Interviewer: The target is a DUF3887 domain-containing protein from Lachnospiraceae: MKKKMIRMMTGMCILAGLLFGCAGSQRLSDNFDEAEVKEAAKNIIVTLNSGEVEALVDEQWNAVMKGAVDSEMLEDQILPIVEELGEFEGFDKEAVTGSKDPDTEQEFAVAVIKAKYEKRKAQFTISFDEDMKVAGFFIK

The starting minibinder is: NDYNFNYSKLRGSLERLIKAVKKLGGLELAYNKKKDIYFFIIIVKGSPEVYIFASKDLDDVLAALFEVLQEIVRDHMGEEVLKEILKPQ

Co-folded model of the target and the binder:
Amino acid sequence: MKKKMIRMMTGMCILAGLLFGCAGSQRLSDNFDEAEVKEAAKNIIVTLNSGEVEALVDEQWNAVMKGAVDSEMLEDQILPIVEELGEFEGFDKEAVTGSKDPDTEQEFAVAVIKAKYEKRKAQFTISFDEDMKVAGFFIK
Amino acid sequence: NDYNFNYSKLRGSLERLIKAVKKLGGLELAYNKKKDIYFFIIIVKGSPEVYIFASKDLDDVLAALFEVLQEIVRDHMGEEVLKEILKPQ
Repeated sequence: MKKKMIRMMTGMCILAGLLFGCAGSQRLSDNFDEAEVKEAAKNIIVTLNSGEVEALVDEQWNAVMKGAVDSEMLEDQILPIVEELGEFEGFDKEAVTGSKDPDTEQEFAVAVIKAKYEKRKAQFTISFDEDMKVAGFFIK
Repeated sequence: NDYNFNYSKLRGSLERLIKAVKKLGGLELAYNKKKDIYFFIIIVKGSPEVYIFASKDLDDVLAALFEVLQEIVRDHMGEEVLKEILKPQ
């Protein structure tokens, strides 16, 4: 019961940050620089907007993400979604929170970035491991 | 072990959630054998919604999947549909 409850809370903390913005978050660990995390998240979005998906995977994904999402998947399934938003117009809101896996003690930074596009806004939620590689990725 | 203790109820609800969300878009739940990584990818049609989550621990992936699917159903189909899907069969 404790182990199952801890795992559910870990999932809820990640989901709360990704689904509700910063509300379900913890303090950002001292291992991260908030300004660096915001800049890295915006660079991910800019790279995605440019269609440079191989660079995104090769240079920005961590090992776990590389096992789940490759450049072909991004090109075939994710880029069309981003392209349908229309022309990128800039960033609106930016926030950073912390997250921690209670089983491994691994720490993450979670950036929530609202980006304006011609047809609508999109909310990007991007988590980074301590090497500043992408560990999670949501568009809402 | 903890996995088996409500498994028939949780599995049924998860299967119904997966079925419902597949009507809204693409859903993949998979295992990368070479890397020993479990993951899901959900893309909701007609929406800029993408959900990607990966872990070496299957329980983490299933827990996150269960929560994400509930939120998608709630947001796109409403609370009453979600309650019906979660009812024991």

Designer: Every structure and every effect on binding here comes from computation rather than experiment.

Interviewer: Would the binder's K35R variant be a stronger or a weaker candidate for binding the target?

Designer: Neither; it is predicted to be equivalent. In this binder loop, lysine grazes target G67, while arginine rests against it. The closer contact brings no evident benefit, so the starting design remains our template, the best design so far.

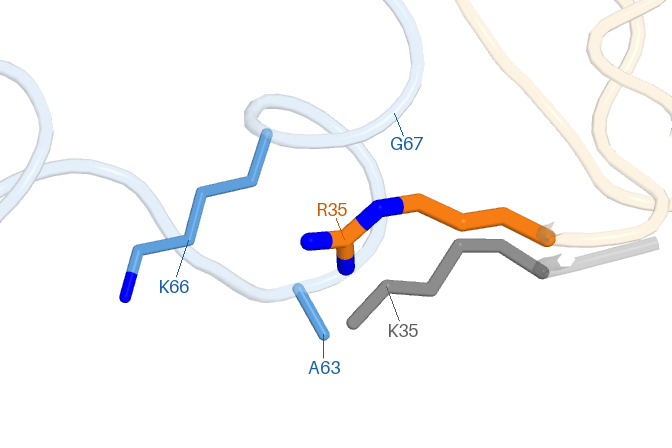
K35R near target G67, with the old side chain gray, the new one orange and target residues blue. Here and below, any dashes link polar atoms that lie close in one sampled model; the text follows the consensus of the predictions, so the two can differ.

Interviewer: Tell me plainly whether V50L helps or harms binding.

Designer: Neither, really, in the prediction. On the binder's third strand, both side chains touch target I78 and I139, and the backbone hydrogen bond to I139 holds. The longer leucine also reaches target F137, but binder I43 loses target I81, perhaps offsetting that. Valine stays.

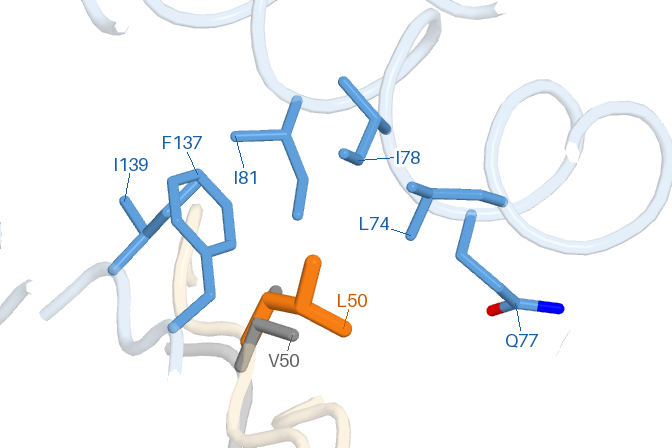
V50L among target I78, I81, F137 and I139.

Interviewer: What verdict would you give I41F?

Designer: Neutral; predicted binding is flat. Isoleucine on the binder's second strand lies against target M73. The broader phenylalanine adds target Q77 and I78, and binder E71 gains a salt bridge to target K140. These extra contacts don't explain the flat result, and the template is unchanged.

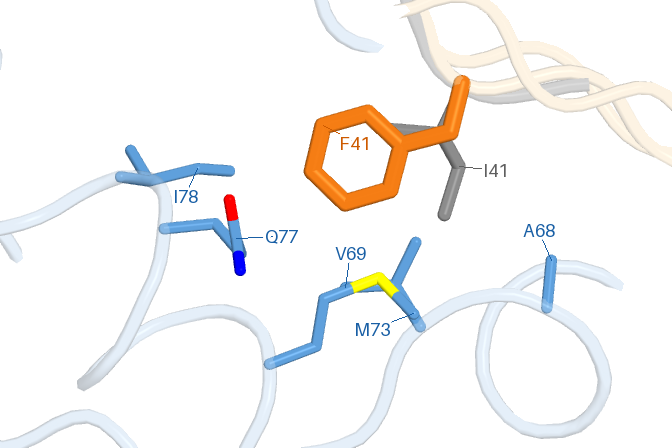
I41F beside target M73, Q77 and I78.

Interviewer: Does D59E represent an improvement in binding?

Designer: No; modelled binding is neither better nor worse. On the binder's second helix, neither aspartate nor the longer glutamate makes lasting contact with the target. Aspartate stays.

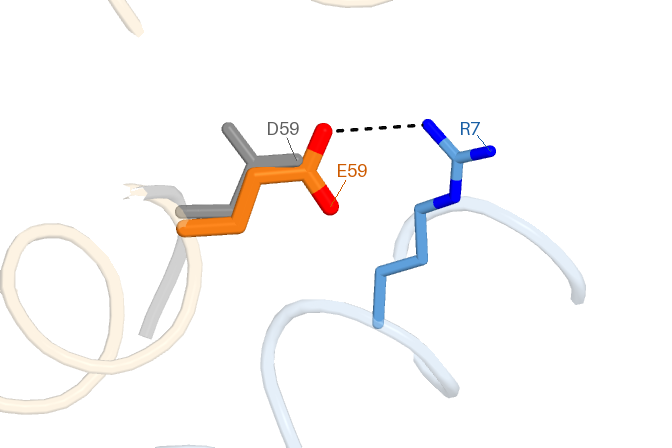
D59E with target R7.

Interviewer: Rank D59Q against the template: which binds more strongly?

Designer: Neither; they are predicted to be equivalent. Glutamine removes the negative charge but finds no steady partner either, suggesting that charge here matters little in this template. The substitution is dropped.

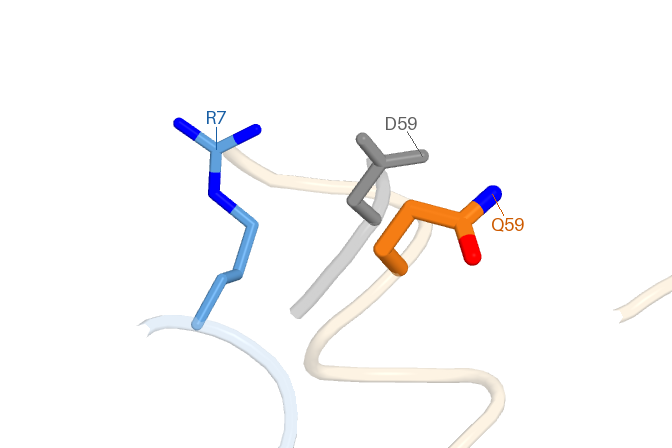
D59Q with target R7.

Interviewer: Would D60S make a stronger or a weaker candidate?

Designer: Stronger, by prediction. Aspartate on the second helix only brushes target R7, whereas serine hydrogen-bonds to target D101. A small, neutral hydroxyl plausibly suits that acidic partner better than another carboxylate would. The binder also shifts, and its E71 forms a salt bridge with target K140, so the gain may not be purely local. This becomes the template.

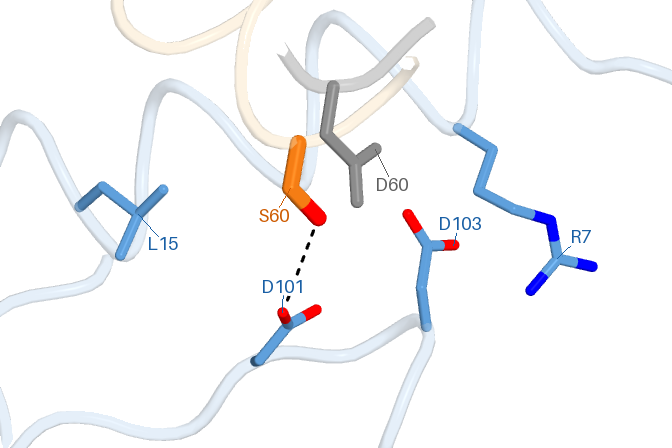
D60S with target R7, D101 and D103.

Interviewer: Tell me plainly whether I41W with V50M helps or harms.

Designer: It harms predicted binding greatly. In the template's strands, I41 meets target M73, and V50 nestles among target I78, I81 and I139. The candidate cannot be placed reliably, so its contacts are unknown. The larger side chains may crowd this hydrophobic surface, but neither can be blamed alone, and neither is kept.

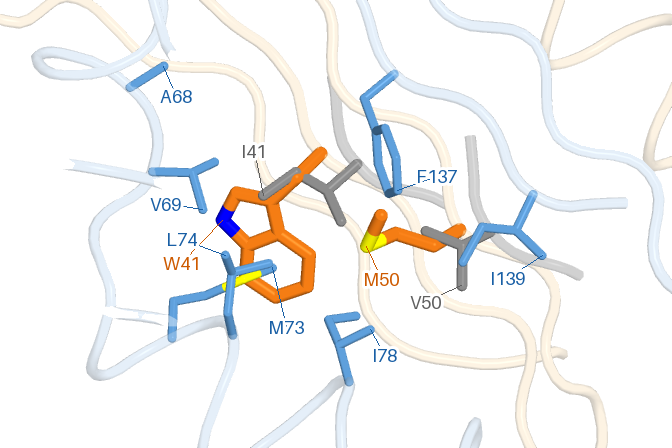
I41W and V50M with target M73, I78, F137 and I139.

Interviewer: What is your verdict on E49L?

Designer: Very unfavourable; predicted binding falls sharply. Glutamate on the third strand lies against target K140, while the leucine candidate has no dependable bound arrangement. Losing a negative charge beside that lysine is a possible cause. Glutamate stays.

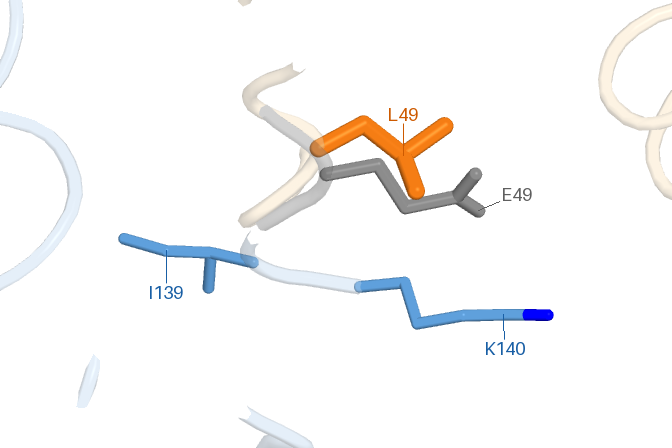
E49L beside target I139 and K140.

Interviewer: Does I43F improve binding?

Designer: No, it is a predicted regression. Isoleucine on the second strand contacts target Q77 and I81; phenylalanine keeps both and adds M73 and I78. The rigid ring may fit this helical surface less comfortably despite touching more of it. The template stands.

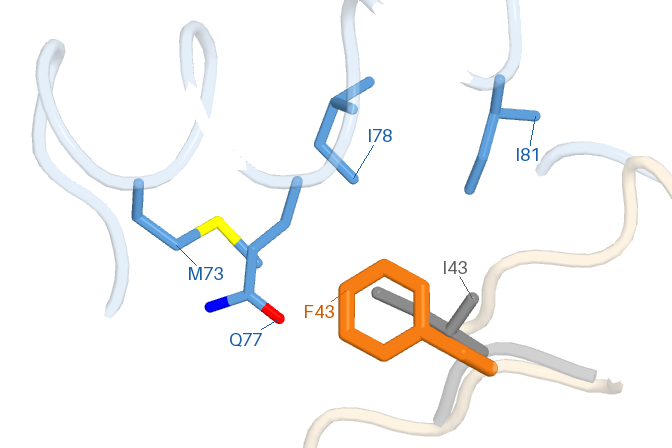
I43F against target M73, Q77, I78 and I81.

Interviewer: Rank D2W with I43W against the template.

Designer: The template is predicted to bind far more strongly, and is retained. Its D2 sits in a loop with no steady target partner, while its I43 meets target Q77 and I81. The candidate has no trustworthy placement. Excess bulk at 43 would fit the phenylalanine result, though this pair doesn't isolate it.

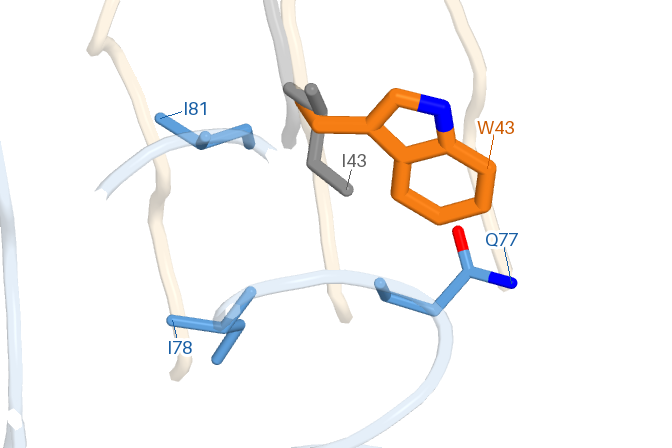
I43W with target Q77, I78 and I81.

Interviewer: Would A54L be a stronger or a weaker candidate?

Designer: Much weaker, the prediction suggests. Alanine on the third strand lightly touches target V64, A68 and A135. With leucine, no convincing complex emerges, so I infer that the space accommodates a methyl group but little more. Alanine stays.

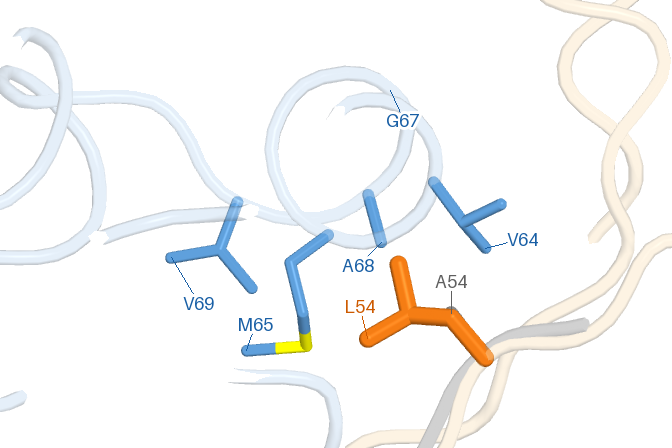
A54L laid onto the earlier design's pose, near target V64, M65 and A68.

Interviewer: Plainly, does D2N with I43V help or harm?

Designer: It harms computed binding severely. Binder position 2 still has no stable contact, while the shorter valine only skims target Q77 and I81, where isoleucine sits snugly. The binder shifts, and its E71 loses the salt bridge to target K140. Looser packing is a plausible cause, though the substitutions aren't separated. Both are dropped.

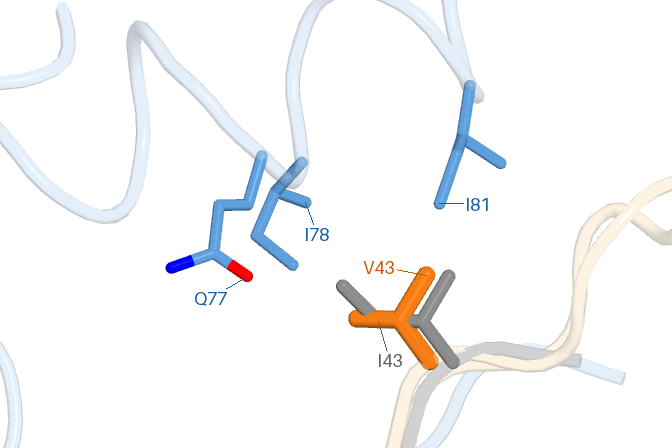
I43V with target Q77, I78 and I81.

Interviewer: What verdict would you give D59F with E67I?

Designer: Unfavourable; modelled binding goes down. Both lie on the second helix. Position 59 trades a glancing contact with target D103 for packing against M8. Position 67 keeps target M12 but loses F20, and binder E71's bridge to target K140 disappears. Either substitution could be responsible, and the template stands.

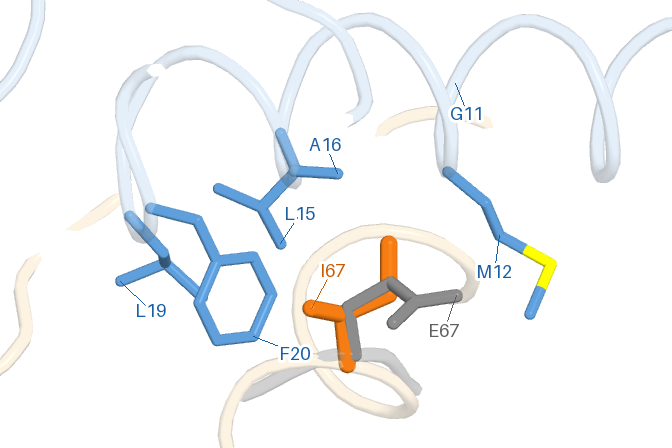
E67I near target M12, L15 and F20.

Interviewer: Does A63M represent an improvement?

Designer: Yes, a large predicted improvement. Alanine on the second helix makes no steady contact, whereas methionine reaches P102 and D103 in a target loop. Its long, flexible side chain probably fills space that alanine leaves empty. This is the new template.

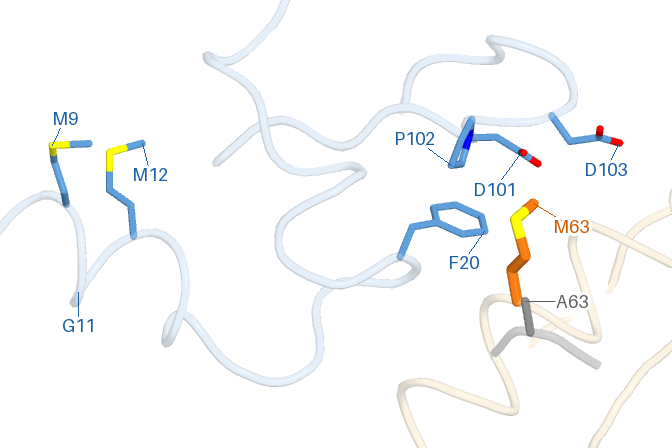
A63M with target F20, P102 and D103.

Interviewer: Rank M63Q with D75L against that template.

Designer: The template binds more strongly in the prediction. Glutamine keeps target P102, loses D103, and both touches F20 and hydrogen-bonds to its backbone. Further along the binder helix, leucine gives up aspartate's salt bridge and scarcely reaches target K140. The cost could lie in that lost charge pair, the more polar residue at 63, or both. Neither substitution carries forward.

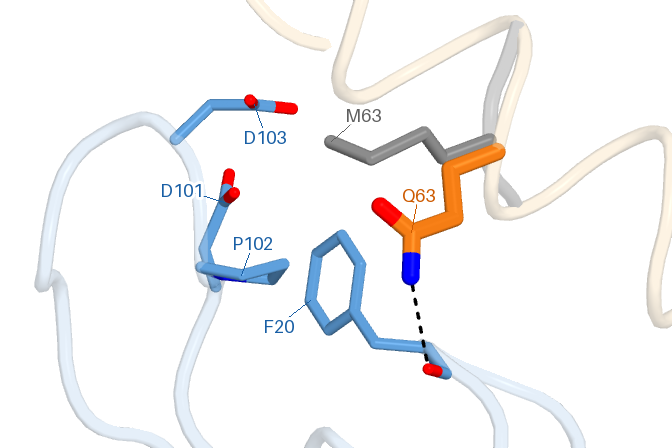
M63Q with target F20, P102 and D103.

Interviewer: Would D57N with A64V be stronger or weaker?

Designer: Stronger, as modelled. Binder loop residue D57 sits near the similarly charged target D103; asparagine hydrogen-bonds to it instead and keeps the contact with target T104. On the second helix, valine retains alanine's contact with target F20 and adds L19. Relieved repulsion and fuller hydrophobic packing may both contribute. The pair joins the template.

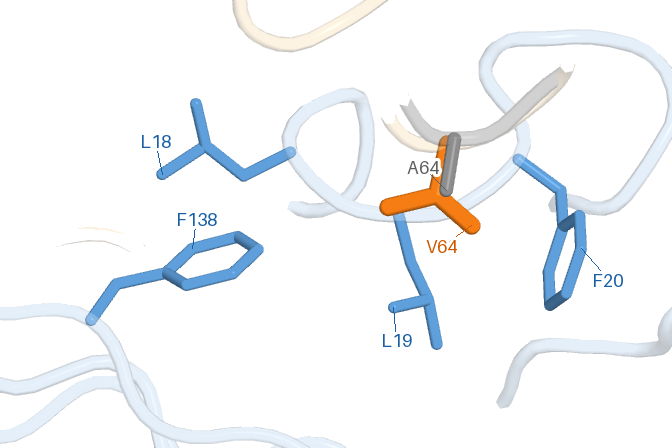
A64V beside target L19, F20 and F138.

Interviewer: Tell me plainly whether D2L helps or harms.

Designer: Neither, really; predicted binding is about the same. This loop position has no lasting target contact as aspartate or leucine, so aspartate stays. Its tolerance hints that position 43 accounts for the losses when the two change together.

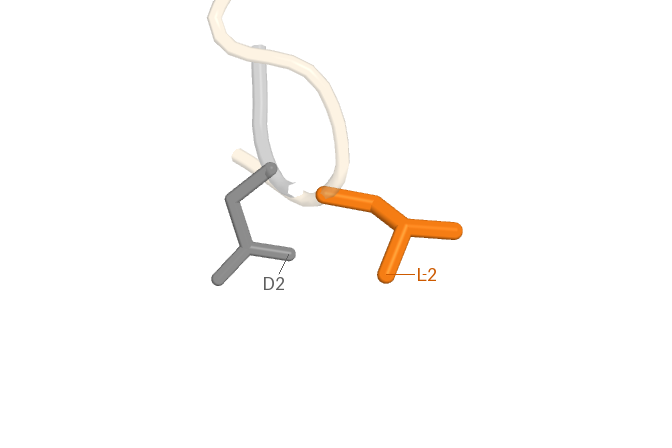
D2L, with no target residue close enough to be drawn.

Interviewer: Which design is best overall?

Designer: The one carrying D57N, D60S, A63M and A64V, with a confidently modelled interface and far better predicted binding than the start: NDYNFNYSKLRGSLERLIKAVKKLGGLELAYNKKKDIYFFIIIVKGSPEVYIFASKNLDSVLMVLFEVLQEIVRDHMGEEVLKEILKPQ

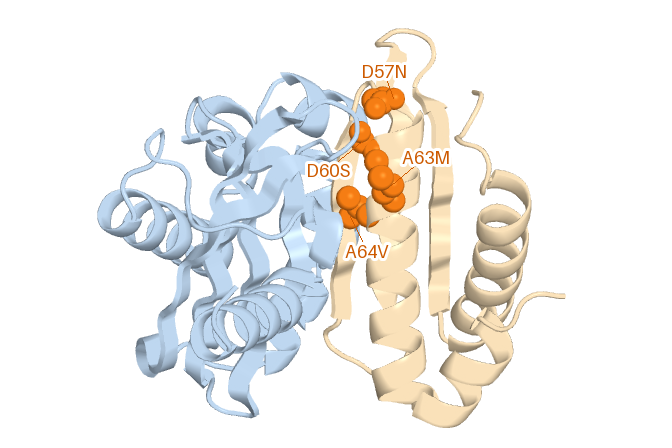
The whole final complex, with the target pale blue, the binder pale orange and side chains that differ from the start as orange spheres.

Interviewer: What does this target want from a binder?

Designer: The predictions favour a strand that pairs with the target's own, through backbone hydrogen bonds from binder V50 and I52 to target I139 and F137. Alongside it, the binder's hydrophobic I37, F39, I41 and I43 cover the target's helical surface at V64, A68, M73 and Q77. Fit seems to matter more than bulk: isoleucine fares best at 43 and alanine beats leucine at 54, while modest enlargement at 41 or 50 gains nothing.

On the binder's second helix, they favour a long hydrophobic side chain at 63, against target F20, P102 and D103, and a small, neutral hydrogen-bond donor at 60, facing target D101. Asparagine at 57 and valine at 64 are favoured as a pair. The binder's acidic E49, E71 and D75 surround target K140.

The predictions argue against swapping E49 for a hydrophobic residue, and less certainly D75. They also discourage aromatic residues, and probably shorter ones, at 43, as well as bulk at 54, combining I41W with V50M, and making 59 and 67 hydrophobic together.